The target was the exosome complex component Rrp42 from Thermoproteaceae.

Target sequence: MSYPFEVIPSLRREALMRLISDGKRSDGRGLYDYRQIDIKVGLVKTADGSALASIGNTKVIAGVKFELGRPFEDTPGEGNLIVNLETPPLASPTFEPGPPDENAIELARVVDRAIRHSGFVDMSTLAIIQGKSVYALWVDVYVLNHDGNLMDASLLAAVAALATSQVPKSVIDGDVVKLDKSTKVPLSVNIDKMPLTITFNKIGKYILADANVEEEVLSEGRFTIAFSGDDVVSIQKSSGFFTPLEVEDMMSRGLELSKSIRARVVESLGNRPESFII

Starting minibinder sequence: SPDDHVFEASPELQAFANAPSEDPEIVEMQREIREILASIDSLLDQIRAIDEDDPEADAMIAALEEKIRLNIIRLMTKPVDFTIVVRFRLQ

This is the structural model for those sequences.
């Protein structure tokens, strides 16, 4: 997975590298510090759930809709999960208009895999008539401002939207299934299993968490780990070189970061569905 | 539980590992990837074969989980783009 390359002047690159060699970044963070995370929910009235996630200047909105669908043949007792992601031109000078490119498709796949394999949503609760009628759970993700780490921001937006979703009641009348949009119940989620990704980038010999877009341009490798509780549930990496010690360190630090971030996200959502600064 | 242990390499990684190449360094990397993937599959089969009522079952599973973790680390060192789906306890 790669994004269109931006050019950084040689003097700027050298200045950034000097900061990183001293354990610092241009925004004053340590190498393993996340930028400020802000989550706002319920912004889109026509959606069944929605969230705007910010990680620093990176901003991603997700919307959730429940529709009627038919189950896939290999999972006749489960609802359908469909994740789409778009990177519209307003979000970055490097984004082009048109259908999602390979990078946007890959981001959507990682969001899908993290949600699907976490146990966060029990898709069997979304079957209406086994083998015949299920909820189709659409998760639509839109990047609004790209300043690096779209992966973590996209998943945050998606899970926050899901965690605050309302499911329209299904009504079975003879052979017909309908959705009653006037009667809704909260989507049942296993909040302890909320998936979060932690993304590291390698620049020279240094590993950084939560890279901004300039740091991504300098990056020689990317390593994204999805956590659900204490479990690793997916790993995505770029073609860069990582040593065994670096991989071990990223996994260990990633677990601790994921626990800290998940706890703050869950607290902000559980008792106060309005947006909170984390 | 055996259902708690999942490993699936992306189709892209599997395609890379089995693609023909004339570069000796890439051929060796492909061989190492195939060996790692086969080792993980074998270790998962061994976990699934353990009798959960065996008083040593927890210790045997933990030892096999450690071997899987080490193979995942070896896989992550390869300079190839990929995704894996897993389920394992890190601690």
């Amino acid at each position: 997975m790669s994004y269109p390359f931006e050019v950084i002047p040689s003097l700027r690159r050298e200045a950034l590298m000097r900061l990183i060699s001293d354990g610092k970044r241009s925004d004053g963070r340590g190498l393993y510090d996340y930028r400020q995370i802000d989550i706002k929910v319920g912004l889109v009235k026509t959606a069944d759930g929605s969230a705007l996630a910010s990680i620093g200047n990176t901003k991603v909105i997700a919307g959730v809709k429940f529709e009627l669908g038919r189950p896939f043949e290999d999972t006749p007792g489960e609802g359908n999960l469909i994740v789409n992601l778009e990177t519209p031109p307003l979000a970055s000078p490097t984004f082009e208009p048109g259908p999602p490119d390979e990078n946007a498709i890959e981001l959507a796949r990682v969001v899908d895999r993290a949600i699907r394999h976490s146990g966060f949503v029990d898709m069997s609760t979304l079957a209406i008539i086994q083998g015949k009628s299920v909820y189709a759970l659409w998760v639509d993700v839109y990047v609004l401002n790209h300043d690096g780490n779209l992966m973590d921001a996209s998943l945050l937006a998606a899970v926050a939207a899901l965690a605050t979703s309302q499911v329209p009641k299904s009504v079975i009348d003879g052979d017909v299934v309908k959705l009653d949009k006037s009667t809704k119940v909260p989507l049942s989620v296993n909040i302890d299993k909320m998936p979060l990704t932690i993304t590291f980038n390698k620049i020279g010999k240094y590993i950084l968490a939560d890279a901004n877009v300039e740091e991504e341009v300098l990056s020689e490798g990317r390593f994204t780990i999805a956590f659900s509780g204490d479990d690793v549930v997916s790993i995505q990496k770029s073609s860069g070189f990582f040593t065994p010690l670096e991989v071990e360190d990223m996994m260990s630090r990633g677990l601790e970061l994921s626990k800290s971030i998940r706890a703050r996200v869950v607290e902000s959502l559980g008792n106060r569905p309005e947006s909170f600064i984390i | 539980s055996p259902d708690d242990h999942v490993f699936e390499a992306s189709p892209e990684l599997q395609a890379f590992a089995n693609a023909p190449s004339e570069d000796p360094e890439i051929v060796e990397m492909q061989r190492e990837i195939r060996e790692i993937l086969a080792s993980i599959d074998s270790l998962l089969d061994q976990i699934r074969a353990i009798d959960e009522d065996d008083p040593e079952a927890d210790a045997m599973i933990a030892a096999l989980e450690e071997k899987i973790r080490l193979n995942i680390i070896r896989l992550m060192t390869k300079p190839v783009d990929f995704t894996i789906v897993v389920r394992f306890r890190l601690q």

None of these binders was made or tested; all structures and binding effects are predictions.

## Design 1: D81L

The binder loop change D81L was predicted to be a major setback. D81 had rested against target S238 and S239 and formed a hydrogen bond to the S239 backbone. Leucine still touched both serines, but its hydrocarbon side chain could not accept a hydrogen bond, which probably made it a poor match for this polar site. The starting sequence remained the working design.

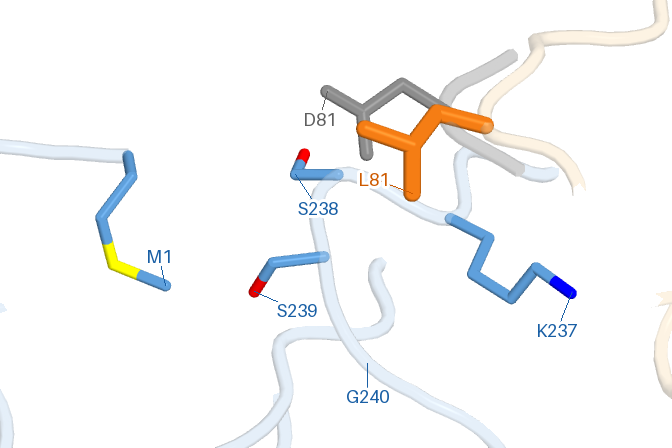
D81L is shown near target K237, S238, S239 and G240, with the old side chain in gray, the new one in orange and target residues in blue. These views use one predicted model apiece and draw its polar contacts as dashes; only those that persist from model to model count as bonds in the text.

## Design 2: I73K

Following I73K, in the binder's third helix, the target was expected to be bound less well. I73 had packed against target P244, V247 and E248. Lysine kept only E248, forming a salt bridge with it while binder R69 lost its own. The change thus seemed to give up nonpolar packing merely to exchange one ion pair for another, and it was dropped.

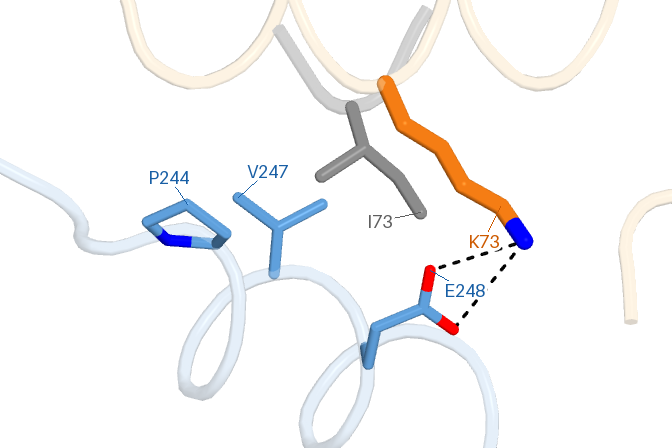
I73K is shown with target P244, V247 and E248.

## Design 3: I84V

When I84V was introduced into the binder's strand, predicted binding was essentially unchanged. Valine, like isoleucine, paired its backbone with target I235 and packed against that residue. Both side chains are β-branched and suit a strand, so the extra carbon of isoleucine apparently mattered little. The working design kept I84.

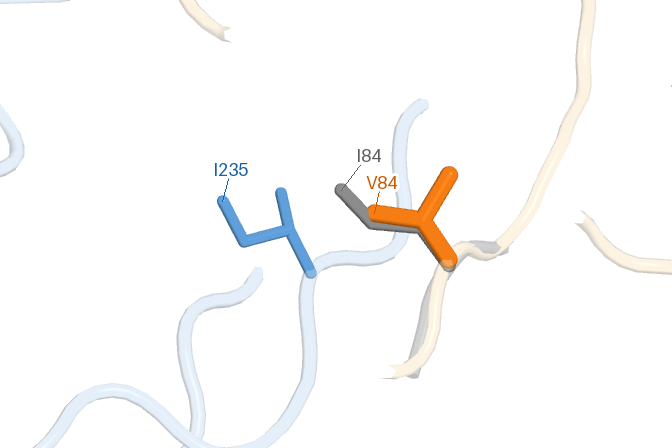
I84V is shown beside target I235.

## Design 4: I72V

For the I72V variant, altered in the third helix, modelled binding was stronger than that of the working design. Either side chain only grazed target I235 and M251, so the local contacts did not explain the gain. Farther away, binder R87 gained a salt bridge to target D231, and both R87 and R89 settled against that aspartate, while binder V86 lost its packing on target V232 and V233. The smaller residue may have let the strand sit differently. I72V was carried forward into the working design.

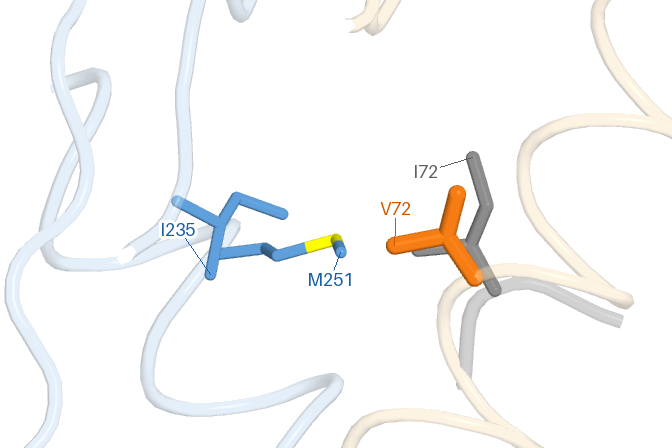
I72V is shown with target I235 and M251.

## Design 5: D81L

D81L, now combined with V72, was predicted to lower affinity sharply. Leucine again lay against target S238 and S239 without the aspartate's hydrogen bond to the S239 backbone. Packing was also lost between binder F82 and target K237, and between binder F88 and target M251. A similar result in both backgrounds strengthened the case for a polar side chain here, and D81 stayed.

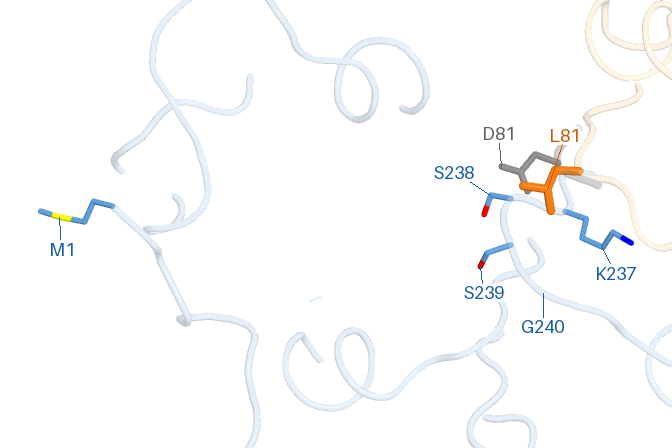
D81L is shown near target K237, S238, S239 and G240.

## Design 6: R89V

R89V, near the end of the binder's strand, was a likely setback in the predictions. R89 had lain along target D230 and D231, forming a salt bridge with the latter. The short, uncharged valine scarcely reached either one. This acidic patch appeared to favor a long, positively charged partner, and the arginine was retained.

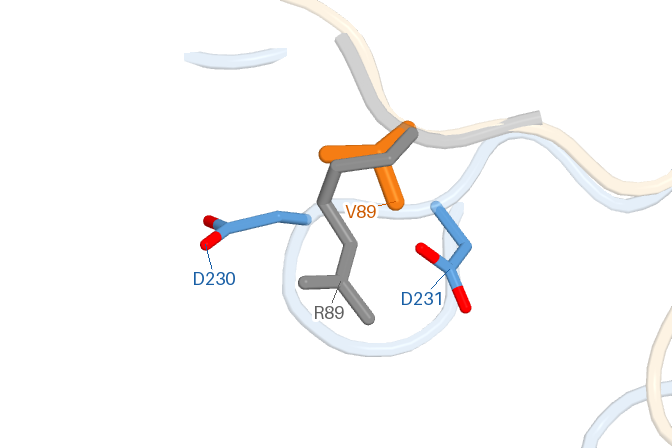
R89V is shown with target D230 and D231.

## Design 7: P79V

Following P79V, in the loop between the third helix and the strand, the target was expected to be bound far more weakly. P79 had made only glancing contact with target K237 and G240. The variant adopted a different pose, in which V79 brushed the target's L90. Because proline restricts the backbone, its contribution may have been to shape the loop so that neighboring residues met the target. The change was not kept.

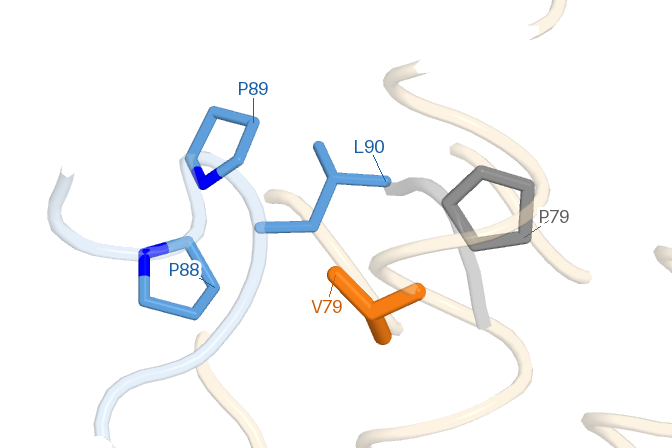
P79V is shown near target P88, P89 and L90, with the old binder laid onto the new pose.

## Design 8: E12L

When E12L was introduced into the binder's first helix, computed binding weakened. E12 had formed a salt bridge with target R109, whereas leucine made no lasting contact with the target. Replacing an acidic group with a hydrophobic one near this arginine was the probable cause. The working design kept E12.

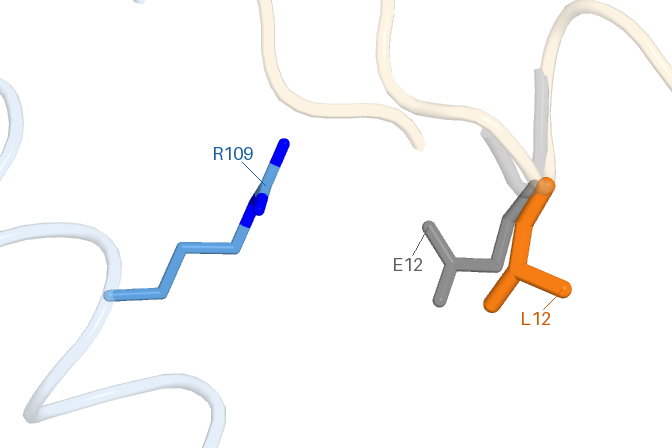
E12L is shown with target R109.

## Design 9: D81S

The D81S variant had predicted binding on par with the working design. Aspartate had touched target S238 and hydrogen-bonded to the S239 backbone; serine touched both residues and bonded to the backbone of target K237 instead. Set beside the leucine results, this suggested that position 81 needed a small hydrogen-bonding side chain, with the negative charge dispensable. D81 was left in place.

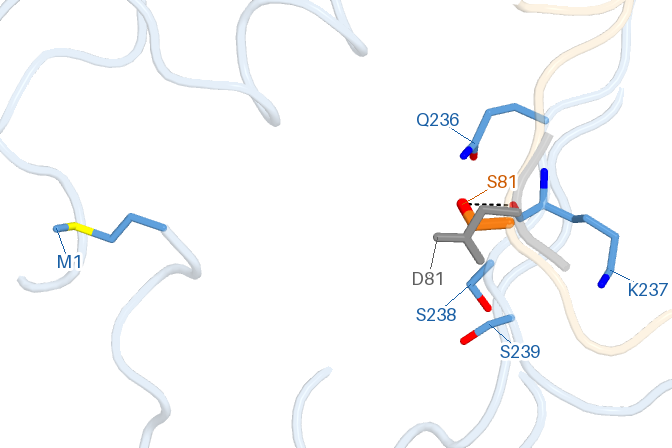
D81S is shown with target Q236, K237, S238 and S239.

## Design 10: T77F

T77F, at the end of the third helix, was computed to be a large setback. Threonine had packed against target P244, and phenylalanine reached target T243 as well, so the contacts alone did not account for the loss. The aromatic ring may have been too bulky where the helix met this target loop. T77 was retained.

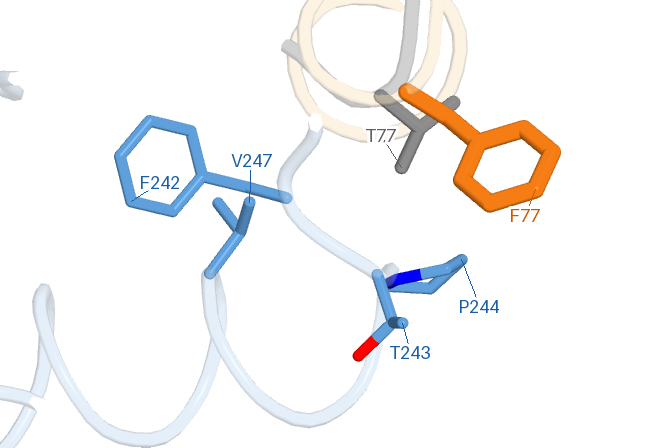
T77F is shown with target F242, T243, P244 and V247.

## Design 11: E12D

Following E12D, the target was expected to be bound about as well as before. The shorter aspartate lost the salt bridge to target R109, while new hydrogen bonds joined binder D81 to target S239 and binder R87 to the backbone of target S118. Leucine had lost the same bridge and fared worse, so a negative charge near R109 may have sufficed, or the new bonds may have compensated. The change was not adopted.

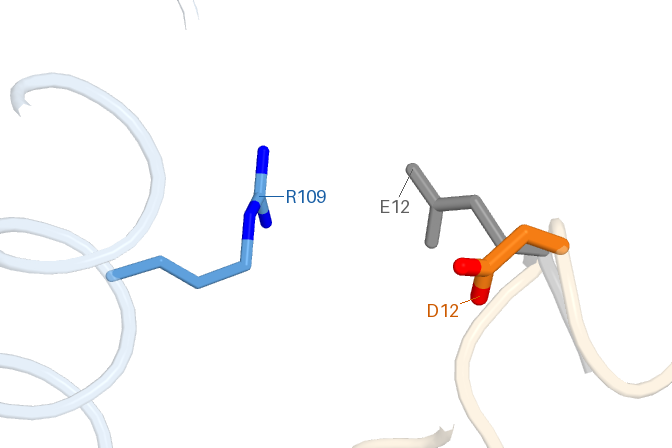
E12D is shown with target R109.

## Design 12: P79S

When P79S was introduced, predicted binding was greatly weakened. Proline had only skimmed target K237 and G240, yet with serine in its place the binder could not be positioned reliably, leaving no new contacts to interpret. A nonpolar and a polar replacement had now both fared badly, which pointed toward the backbone constraint of proline. P79 stayed.

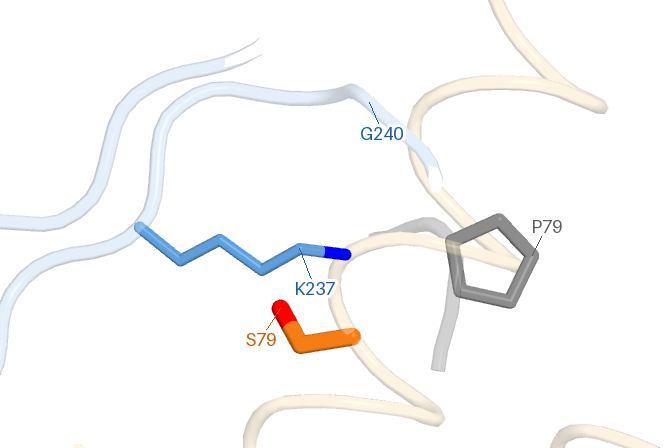
P79S is shown near target K237 and G240, with the variant laid onto the earlier design's pose.

## Design 13: V86A

For the strand variant V86A, modelled binding was weaker than that of the working design. Alanine preserved the backbone hydrogen bond to target V233, so the direct contact offered no explanation. Elsewhere, binder R89 lost its packing on target D231, and binder D81 gained a hydrogen bond to target S239. Alanine favors strands less than valine does and may have loosened this segment. V86 was kept.

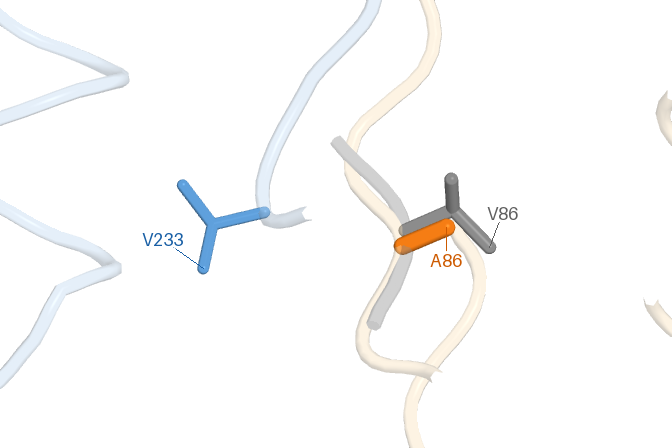
V86A is shown beside target V233.

## Design 14: F82R

F82R, at the start of the strand, was predicted to lower affinity. Like phenylalanine, arginine paired with the backbone of target K237 and lay against that residue, but it also brought a positive charge close to the lysine. Among other losses, neighboring binder D81 gave up its bond to the target S239 backbone. Charge repulsion was a plausible cause, and the change was dropped.

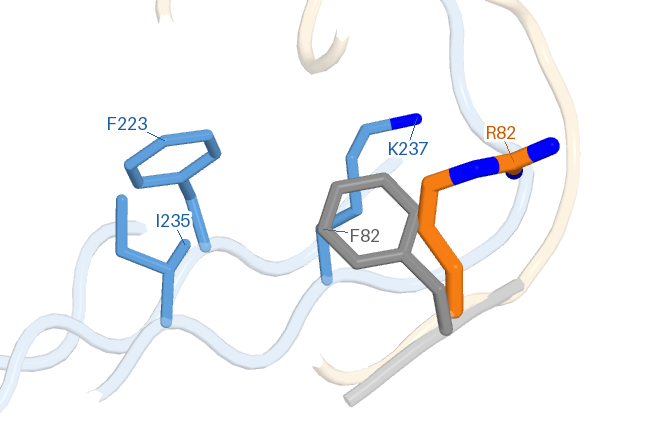
F82R is shown with target F223, I235 and K237.

## Design 15: T83I

The strand change T83I was, by prediction, likely a wash. Threonine had packed against target Q236, and isoleucine extended that contact to target R109 and V110. The broader packing brought no evident benefit, perhaps because it was offset by placing a nonpolar group in partly polar surroundings. The working design kept T83.

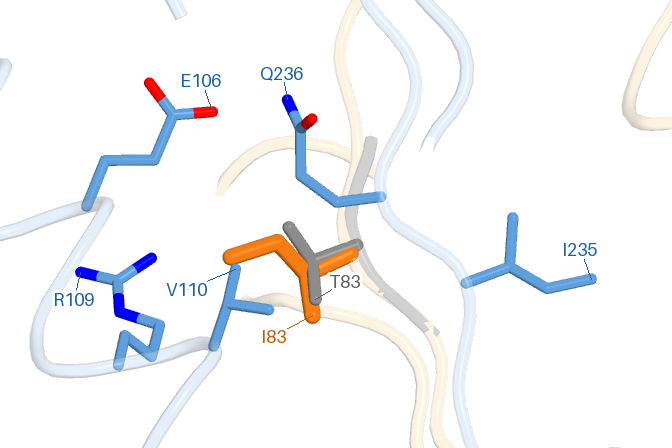
T83I is shown with target E106, R109, V110, I235 and Q236.

## Design 16: L44V

Following L44V, in the binder's second helix, the target was expected to be bound more tightly. Neither leucine nor valine made steady contact with it, so the effect was presumably indirect. Binder M76 shifted from target I235 to F242, binder I84 gained a backbone hydrogen bond to target S234, and binder F88 came to rest on target I235. Binder T83 and R89 lost packing on target Q236 and D231, respectively. A rearrangement within the binder may have seated the helix and strand better. L44V joined the working design.

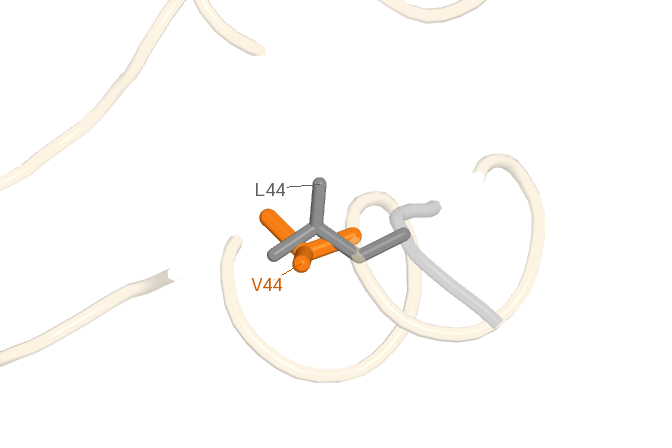
L44V is shown with no target residue close enough to be drawn.

## Design 17: P11D

When P11D was introduced into the first helix, computed binding was left essentially unchanged. P11 had lightly touched target R109, and aspartate formed no persistent contact despite its complementary charge. Unlike P79, this proline seemed to contribute little. The change was not carried forward.

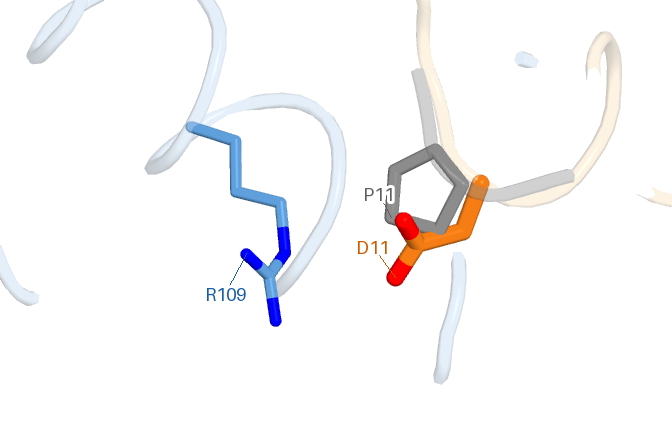
P11D is shown with target R109.

## The resulting binder

The best design combined I72V and L44V. It was predicted to bind far better than the starting minibinder, and its interface was modelled with confidence.

Final sequence: SPDDHVFEASPELQAFANAPSEDPEIVEMQREIREILASIDSLVDQIRAIDEDDPEADAMIAALEEKIRLNVIRLMTKPVDFTIVVRFRLQ

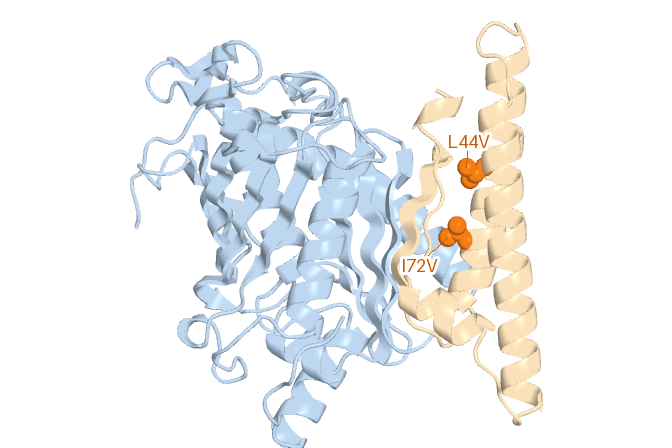
The whole complex is shown with the target in pale blue, the binder in pale orange and the side chains changed by L44V and I72V as orange spheres.

The predictions favored a binder strand whose backbone, at F82, I84, V86 and F88, paired with the target strand spanning V232 to K237. Nonpolar, strand-forming side chains suited these positions, and binder L90 extended the packing to target F227, V232, M251 and L255. In the third helix, I73, M76 and a compact T77 covered the target surface around F242, P244 and V247. Valine was preferred at binder positions 44 and 72, apparently for indirect reasons.

Around this core, the favored design matched charges: binder R69 faced target E248, binder R87 and R89 faced target D231, and binder E8 and E12 faced target R113 and R109. The connecting loop did best with proline at 79 and a small hydrogen-bonding residue at 81. The predictions argued against replacing that proline, and against giving the binder a positive charge at 73 or 82, a bulky ring at 77, alanine at 86, or a hydrophobic side chain at 12, 81 or 89.